# Design review: a nanobody against methyltransferase type 11

The target was methyltransferase type 11 from Cyanobacteriota.

Target sequence, possibly a single domain: MHPEDVSLHQMNPLQRFSDRASDYARYRPSYPAAAIDKILAGLTPSDLVAADVGAGTGISARLLAERGVHVYALEPNQAMRLAATPHPLVTFFAGTAEQTELPYQSLDLVTCFQSFHWFSPQPTLWEFQRILKPSGRLALIWNHLDPSDPFTGSYRRLLQIASNHHPAMDRHNPTAQLLQHPRFGAVEQTQFTNWQNLDWQGLLGRMQSTSYVPKQGPALEQLLVDLSGLYAQFANAQGLVSLVLITQVYLSQTRESLQPDC

Starting nanobody, numbered sequentially along the chain: EVQLVESGGGLVQPGGSLTLSCAASGSISSIDPMAWYRQAPGKKRELVAGIGSSGDLAYADSVKGRFTISRDNAKNSVYLQMNSLRAEDTAVYYCAVRLFRRTPSIHWGQGTLVTVSS

Modelled complex:
């Protein structure tokens, strides 16, 4: 037996099963091709210069680049940038959402995938207006667990209990912020269905990848018990469950101010 | 200012091969990313292959295993070796360079026509 013969309750089983930090990103969901199509609808991707803000390791930036879009991937965390798979059409910058360091009116498109809710909304929207060309497009995207699916709804409830209803679980809806901003126009919302088919280890990894889930302690221990029971109830003959996701896409574009200049 | 000149297009039978060349001149660096795009009639211009600052490569799924992009830094030239050509590869092929350091800009060549027909 290895030197790690500590009692099970003294170990965090979640951390033990997720010791491989690389598995954390492995279990995050991607984005459906239809959502990327919607973001780019009516545009010619080869002509676009975009910023993907809060790009992390560049998954979403590469989805855009695979369509031929020229992407600045903004991520202040150097370890994330260095871990990124390179793509010829993706250039990483250290800039933040509130201060991108990109030139005035230089971009056709600004995107935030799972990121806008981490930023200061008003300074960020003013910076996005500054860097977007006239009639430039803003796209804000989230994946949410679909509560109407029986397994996924129960999974979501277990996470709510374990996290003491952490606000990061709330569905993000930027519509009011965009409509109140003097330089952004009408907001179009579109939804797309997505799935993750997971075995038990995959379900644990997916749960561990969730930032608001406790990393240790009684709430995690209870979550593991309850999740095991839920998995046993729903797993098919191949030992798989399906988490159902809704990908929400919010589109807006820059506009001239409605107030006359003084 | 940057100028890009494509060459090597033409008519070829299905299953044949062509090599496209793109010579770059002007204020361009060996680390500036270069790419090939194509535009078939009635379609939007699409990425075919790219070569990045560090020599990283990207290919559209439709051309993987058939096309190879390469770069000669001494000549500021990029090449597209196209093998096992199919009718759906018929398009005008464009070379592009992305200038990175100041104002984002994309510079395009005039295009070279590739026709794959029996």
């Amino acid at each position: 037996m290895h030197p790690e013969d500590v009692s099970l309750h003294q170990m965090n089983p979640l951390q033990r099963f997720s010791d491989r930090a690389s598995d954390y990103a492995r279990y995050r969901p991607s984005y459906p091709a239809a959502a990327i199509d919607k973001i780019l609808a009516g545009l010619t991707p080869s002509d676009l210069v975009a910023a993907d803000v809060g790009a992390g390791t560049g998954i979403s930036a590469r989805l855009l680049a695979e369509r031929g879009v020229h992407v600045y991937a903004l991520e202040p965390n150097q370890a994330m940038r260095l871990a990124a798979t390179p793509h010829p059409l993706v250039t990483f910058f250290a800039g933040t959402a509130e201060q991108t360091e990109l030139p005035y009116q230089s971009l056709d498109l600004v995107t935030c995938f799972q990121s806008f809710h981490w930023f200061s909304p008003q300074p960020t929207l003013w910076e996005f207006q500054r860097i977007l060309k006239p009639s430039g497009r803003l796209a804000l995207i989230w994946n949410h667990l679909d509560p109407s699916d029986p397994f996924t709804g129960s999974y979501r409830r277990l996470l709510q209990i374990a996290s003491n209803h952490h606000p990061a679980m709330d569905r993000h809806n930027p519509t009011a912020q965009l409509l109140q901003h003097p330089r952004f126009g009408a907001v179009e919302q579109t939804q797309f269905t997505n799935w993750q088919n997971l075995d038990w280890q995959g379900l644990l990894g997916r749960m561990q990848s969730t930032s608001y889930v406790p990393k240790q302690g009684p709430a995690l221990e209870q979550l593991l018990v309850d999740l095991s029971g839920l998995y046993a109830q729903f797993a098919n003959a191949q030992g798989l469950v399906s988490l159902v996701l809704i990908t929400q896409v919010y589109l807006s574009q820059t506009r001239e101010s409605l107030q006359p200049d003084c | 200012e940057v100028q890009l000149v494509e060459s090597g297009g033409g008519l070829v039978q299905p299953g044949g091969s062509l090599t496209l060349s793109c010579a770059a001149s002007g204020s361009i660096s060996s680390i500036d990313p270069m790419a090939w795009y194509r535009q078939a009639p009635g379609k939007k211009r699409e990425l075919v292959a790219g070569i990045g600052s560090s020599g990283d490569l990207a290919y559209a799924d439709s051309v993987k295993g058939r096309f190879t992009i390469s770069r000669d830094n001494a000549k500021n030239s990029v090449y597209l070796q196209m093998n096992s050509l199919r009718a759906e590869d018929t398009a005008v092929y464009y070379c592009a360079v992305r200038l990175f350091r100041r104002t984002p800009s994309i510079h395009w060549g005039q295009g070279t026509l590739v026709t794959v027909s029996s």

All structures and binding changes here were computed predictions rather than measurements.

## Step 1: R98K

Predicted binding verdict for R98K in the binder: worsened. Arg98, in CDR3, had rested against target His70 and Tyr72. Lysine kept both contacts and added hydrogen bonds to the backbone of target Val71 and Leu89, so the contacts did not explain the loss. The starting design remained the parent sequence.

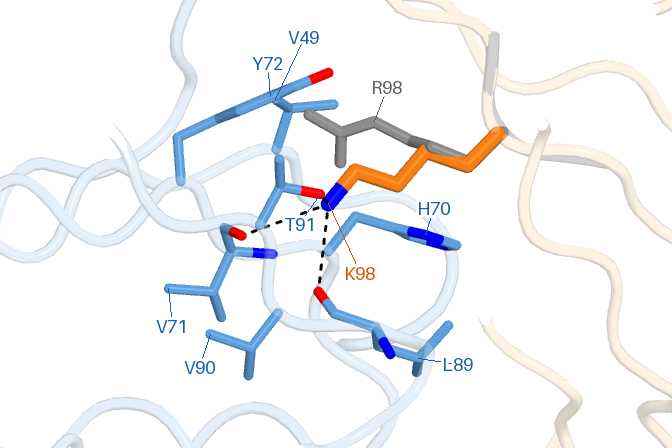
R98K near target His70, Val71, Tyr72 and Leu89, with the old side chain gray, the new one orange and target residues blue. The close-ups each come from a single predicted structure, whose polar contacts are dashed; the discussion ignores those that don't recur across predictions.

## Step 2: D56T+P104L

The short version for D56T+P104L: likely better binding. In CDR2, Asp56 had touched target Pro86, and threonine reached His87 as well. In CDR3, Leu104 kept proline's contacts with target Tyr72, Pro103 and Ser106 and added Val49. Binder Leu47 also gained target Gly68, while binder Phe100 lost target Thr91.

Shedding a charge and extending a hydrophobic side chain could each have helped, but this step did not separate them. Both mutations entered the parent sequence.

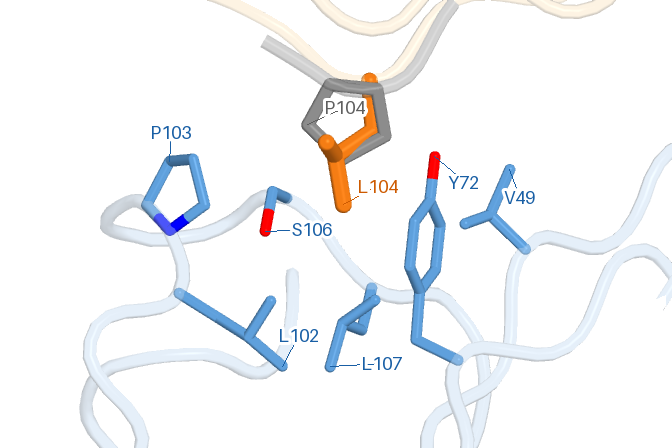
P104L beside target Val49, Tyr72, Pro103 and Ser106.

## Step 3: T103P

The T103P variant was expected to bind far less tightly than the parent sequence. Neither residue at this CDR3 position made a lasting target contact, but binder Phe100 lost its hold on target Phe93. Proline restricts the backbone and removes an amide hydrogen, so it may have distorted the loop that presented Phe100. Thr103 stayed.

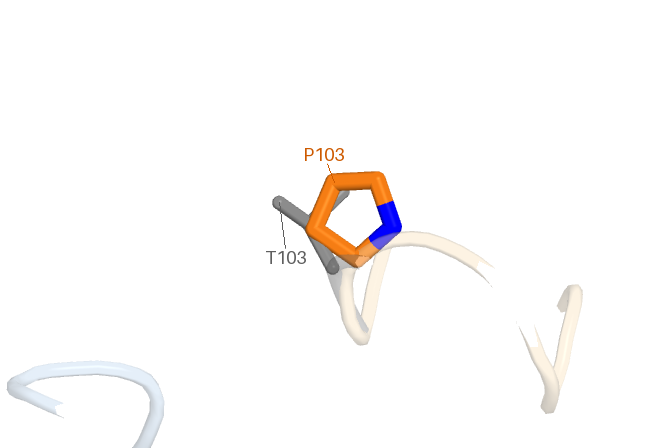
T103P, with no target residue near enough to draw.

## Step 4: P33S

For P33S, the verdict on predicted binding was an improvement. Pro33, in CDR1, had only grazed target Pro88, whereas serine settled against it and hydrogen-bonded to its backbone. Binder Arg98 gained a bond to that backbone too, and traded packing against target Tyr72 for Leu89. Binder Phe100 recovered target Thr91, although binder Leu104 lost target Val49 and Pro103.

A small hydrogen-bond donor plausibly suited the exposed backbone of this target loop better than proline, which cannot donate. P33S joined the parent sequence.

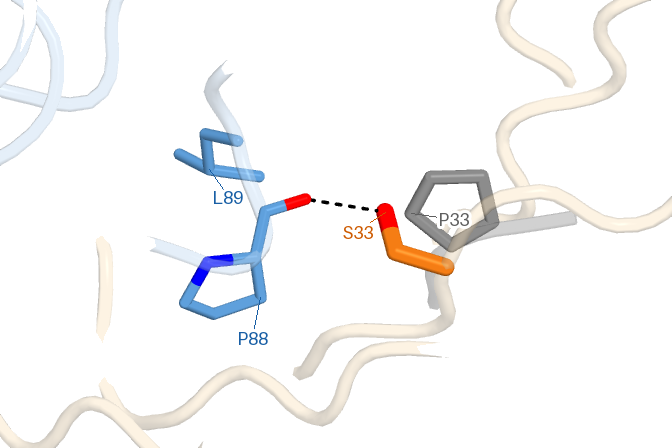
P33S next to target Pro88 and Leu89.

## Step 5: T103P

In short, T103P on the updated parent sequence likely meant much worse binding. Binder Thr103 had just brushed target Tyr72 and Pro103. The proline instead lay against target Thr91 and Phe93, and the nanobody docked differently. As in step 3, a disturbed CDR3 backbone was a plausible cause, and the mutation was dropped.

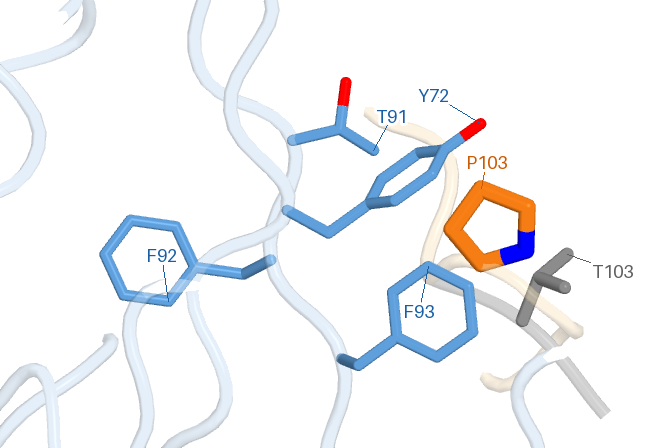
T103P near target Tyr72, Thr91 and Phe93, with the old binder overlaid on the new pose.

## Step 6: R98K+R102V

The R98K+R102V variant was predicted to bind far more weakly than the parent sequence. By now, binder Arg98 lay against target His70 and Leu89 and hydrogen-bonded to Thr91 and the backbone of Pro88 and Leu89. Lysine kept only the Thr91 bond and leaned on target Tyr72. Further along CDR3, Arg102 had skimmed target Phe93, whereas valine skimmed target Pro103.

Binder Arg101 gained target Phe93, but binder Phe100 lost target Thr91 and binder Leu104 lost its backbone bond to target Tyr72. The lost hydrogen bonds may have mattered, though neither mutation was isolated here. Neither was kept.

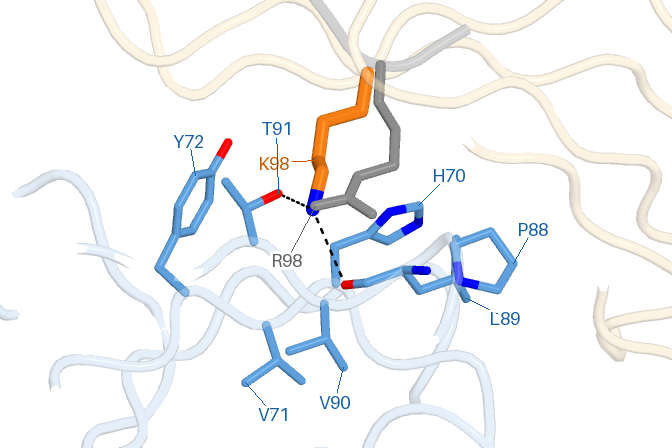
R98K among target His70, Tyr72, Pro88, Leu89 and Thr91.

## Step 7: T56D

Modelled binding verdict for T56D: greatly worsened. Restoring aspartate in CDR2 preserved the contact with target Pro86 but exchanged His87 for Pro88. This reversal isolated one half of step 2 and supported a real contribution from Thr56, which was retained. A neutral, branched side chain probably fitted this proline-rich loop better than a carboxylate, which is costly to withdraw from water.

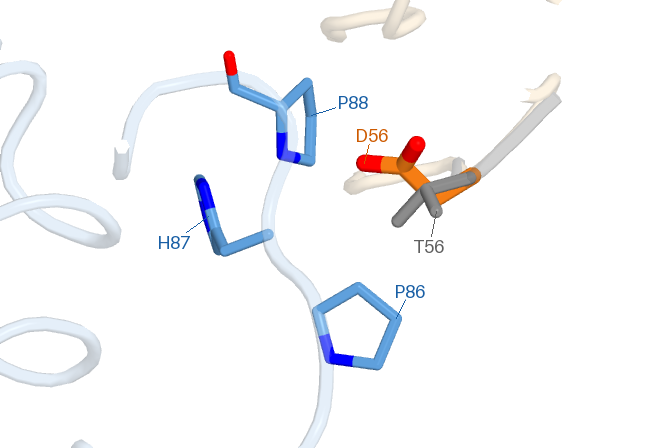
T56D alongside target Pro86, His87 and Pro88.

## Step 8: R102V

The short version for R102V alone: likely worse binding. Binder Arg102 had made only glancing contact with target Phe93, and valine made none that persisted. Elsewhere, binder Ser33 lost its bond and packing with target Pro88, and framework Lys44 lost its bond to the backbone of target Leu43.

New packing by binder Thr56, Arg98 and Leu104, against target Pro88, Tyr72 and Pro103 respectively, apparently did not compensate. The effect seemed indirect, and Arg102 stayed.

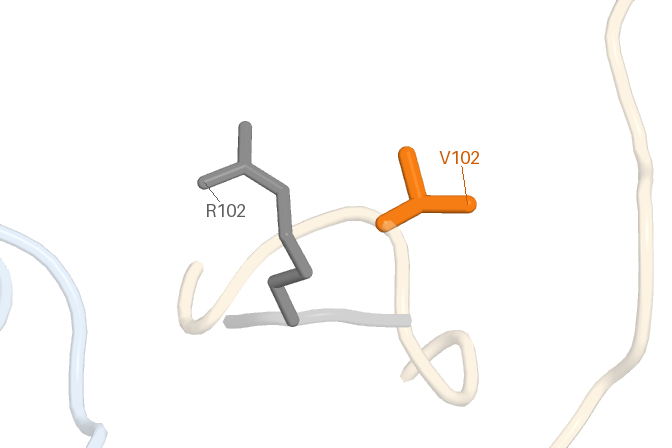
R102V, with the old binder overlaid on the new pose and no target residue close enough to show.

## Step 9: L99G

The L99G variant was expected to hold the target much less tightly than the parent sequence. Neither leucine nor glycine at this CDR3 position touched the target consistently, yet the binding pose changed. Leucine may have braced the loop between binder Arg98 and Phe100, a job that flexible glycine would do poorly. Leu99 was kept.

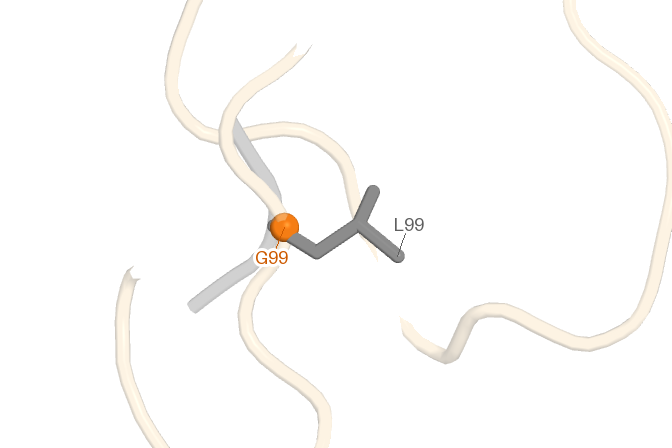
L99G, with the old binder superimposed on the new pose and no target residue within drawing range.

## Step 10: T56V+R98V

For T56V+R98V, the computed verdict was much weaker binding. The variant could not be placed on the target with confidence, so its contacts were unknown. Valine resembles binder Thr56 in shape but lacks its hydroxyl, and it could not replace the side-chain hydrogen bonds of binder Arg98 around target Pro88, Leu89 and Thr91. Either loss could have contributed, and both mutations were discarded.

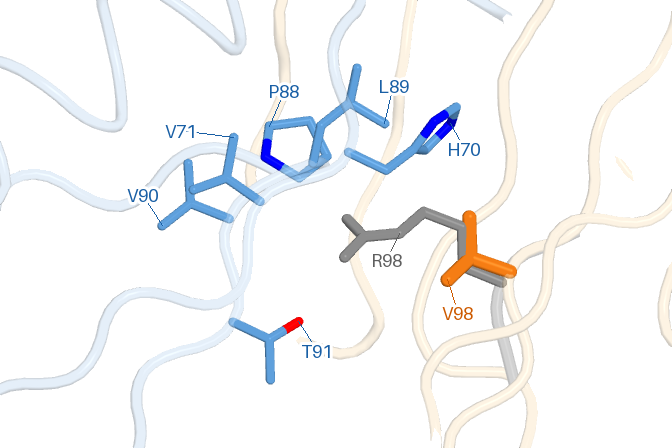
R98V with target His70, Pro88, Leu89 and Thr91.

## Step 11: L104P

In brief, L104P likely weakened binding. Binder Leu104 had pressed against target Tyr72 and bonded to it through its own backbone. Proline touched target Tyr72, Pro103 and Ser106 but lacked that bond, consistent with its missing amide hydrogen.

Binder Thr56 gained target Pro88 and binder Ile106 gained target Val49, while binder Ser33 and Arg98 both lost their bonds to target Pro88. This reversal supported the other half of step 2, and Leu104 remained.

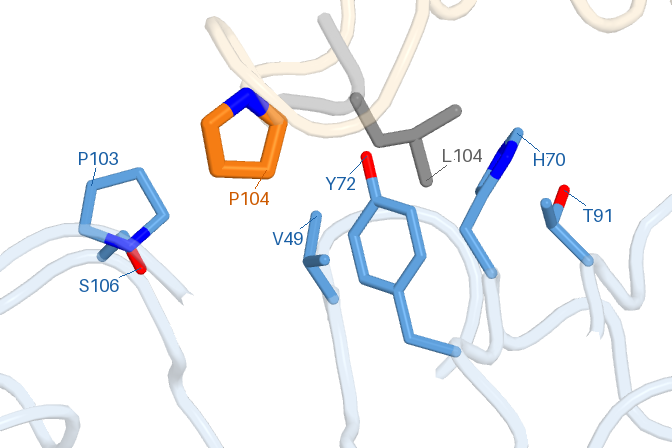
L104P beside target Val49, Tyr72, Pro103 and Ser106.

## Step 12: G52R

The G52R variant was predicted to bind less tightly than the parent sequence. Gly52, in CDR2, had scarcely reached target Pro88. Arginine lay against it and hydrogen-bonded to target Thr91 and the backbone of Val90, while binder Leu104 and Ile106 also gained packing.

However, binder Ser33 lost its packing against target Pro88, binder Arg98 lost its bond there, and binder Phe100 lost target Thr91. The bulky newcomer may have crowded residues that already served this patch. Gly52 stayed.

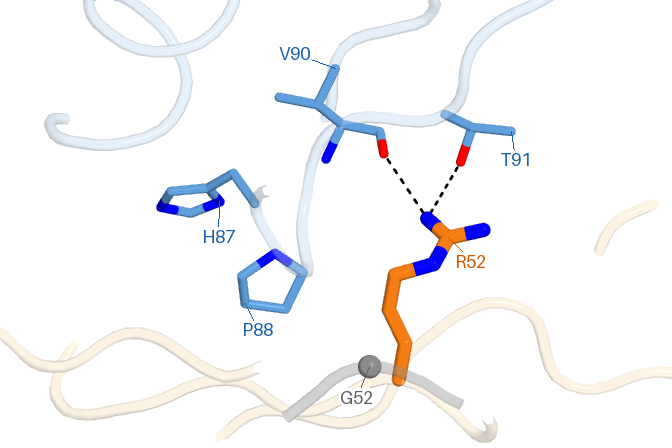
G52R near target His87, Pro88, Val90 and Thr91.

## Step 13: T56D+F100W

Predicted binding verdict for T56D+F100W: sharply worsened. Binder Asp56 kept target Pro86 but again lost His87. In CDR3, Phe100 had spanned target Tyr72, Thr91 and Phe93, whereas the larger tryptophan met only Phe93. Because T56D alone had already caused a large predicted loss, tryptophan's own effect remained uncertain. Neither mutation was adopted.

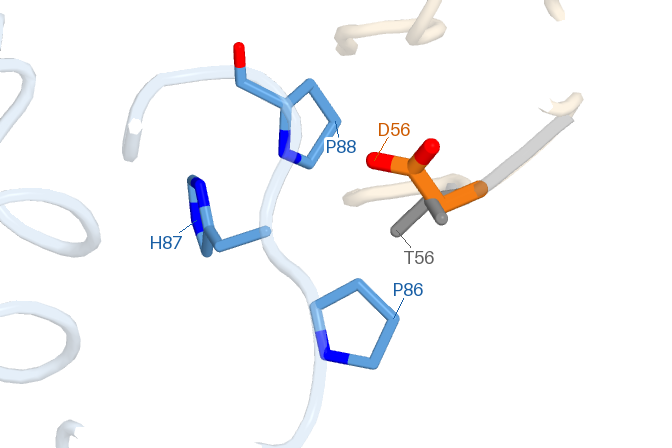
T56D next to target Pro86, His87 and Pro88.

## Step 14: R98K

The short version for R98K alone on this parent sequence: likely much worse binding. Lysine preserved the bonds to target Thr91 and the Leu89 backbone, but lost the Pro88 bond and traded packing against target His70 and Leu89 for Tyr72.

Since both side chains are positive, arginine's flat group of several hydrogen-bond donors probably mattered beyond its charge. The penalty was larger than in step 1, perhaps because Arg98 had become better connected since then. Arg98 was retained.

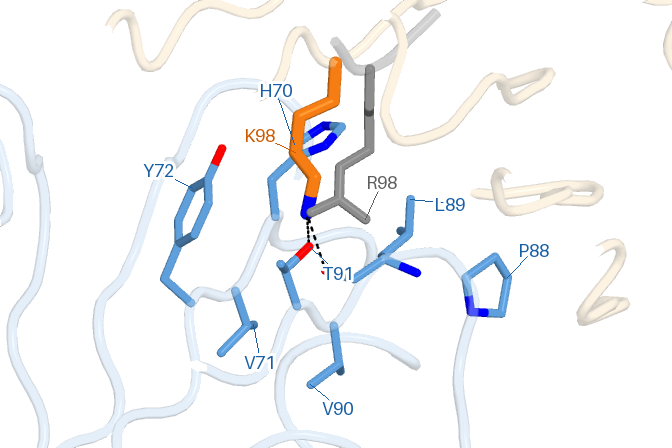
R98K amid target His70, Tyr72, Pro88, Leu89 and Thr91.

## The best design

The best design was the parent sequence established in step 4, carrying P33S+D56T+P104L. It was predicted to bind far better than the starting nanobody, with moderate confidence in the modelled interface.

Final sequence: EVQLVESGGGLVQPGGSLTLSCAASGSISSIDSMAWYRQAPGKKRELVAGIGSSGTLAYADSVKGRFTISRDNAKNSVYLQMNSLRAEDTAVYYCAVRLFRRTLSIHWGQGTLVTVSS

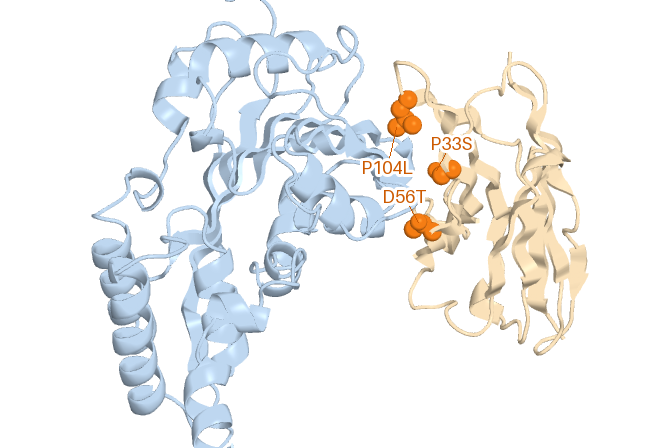
The final complex, with the target pale blue, the binder pale orange and side chains that differ from the start as orange spheres.

## What this target wants from a binder

Along target Pro86 to Thr91, the predictions favored compact, neutral side chains beside one well-placed arginine. Binder Thr56 and Ala58 packed along the loop, Ser33 bonded to its backbone, and Arg98 linked target His70, Pro88, Leu89 and Thr91. The neighboring strands suited hydrophobic partners: binder Phe100 covered target Tyr72, Thr91 and Phe93, and binder Leu104 offered that tyrosine both packing and a backbone bond.

Other modelled contacts were never tested by mutation. Framework Tyr37, Lys44, Arg45 and Trp108 engaged the target around Leu43 to Asp47, including a salt bridge from Arg45 to target Asp47. Binder Tyr37, Leu47 and Ile106 together covered target Gly68, His70 and Leu89.

In the binder, the predictions disfavored aspartate at 56, lysine at 98, arginine at 52 and proline at 33, 103 or 104. They also disfavored glycine at 99 and valine at 102, suggesting that CDR3 residues with little target contact still shaped the interface. Overall, they favored preserving the hydrogen bonds around target Pro88 over adding contacts at their expense.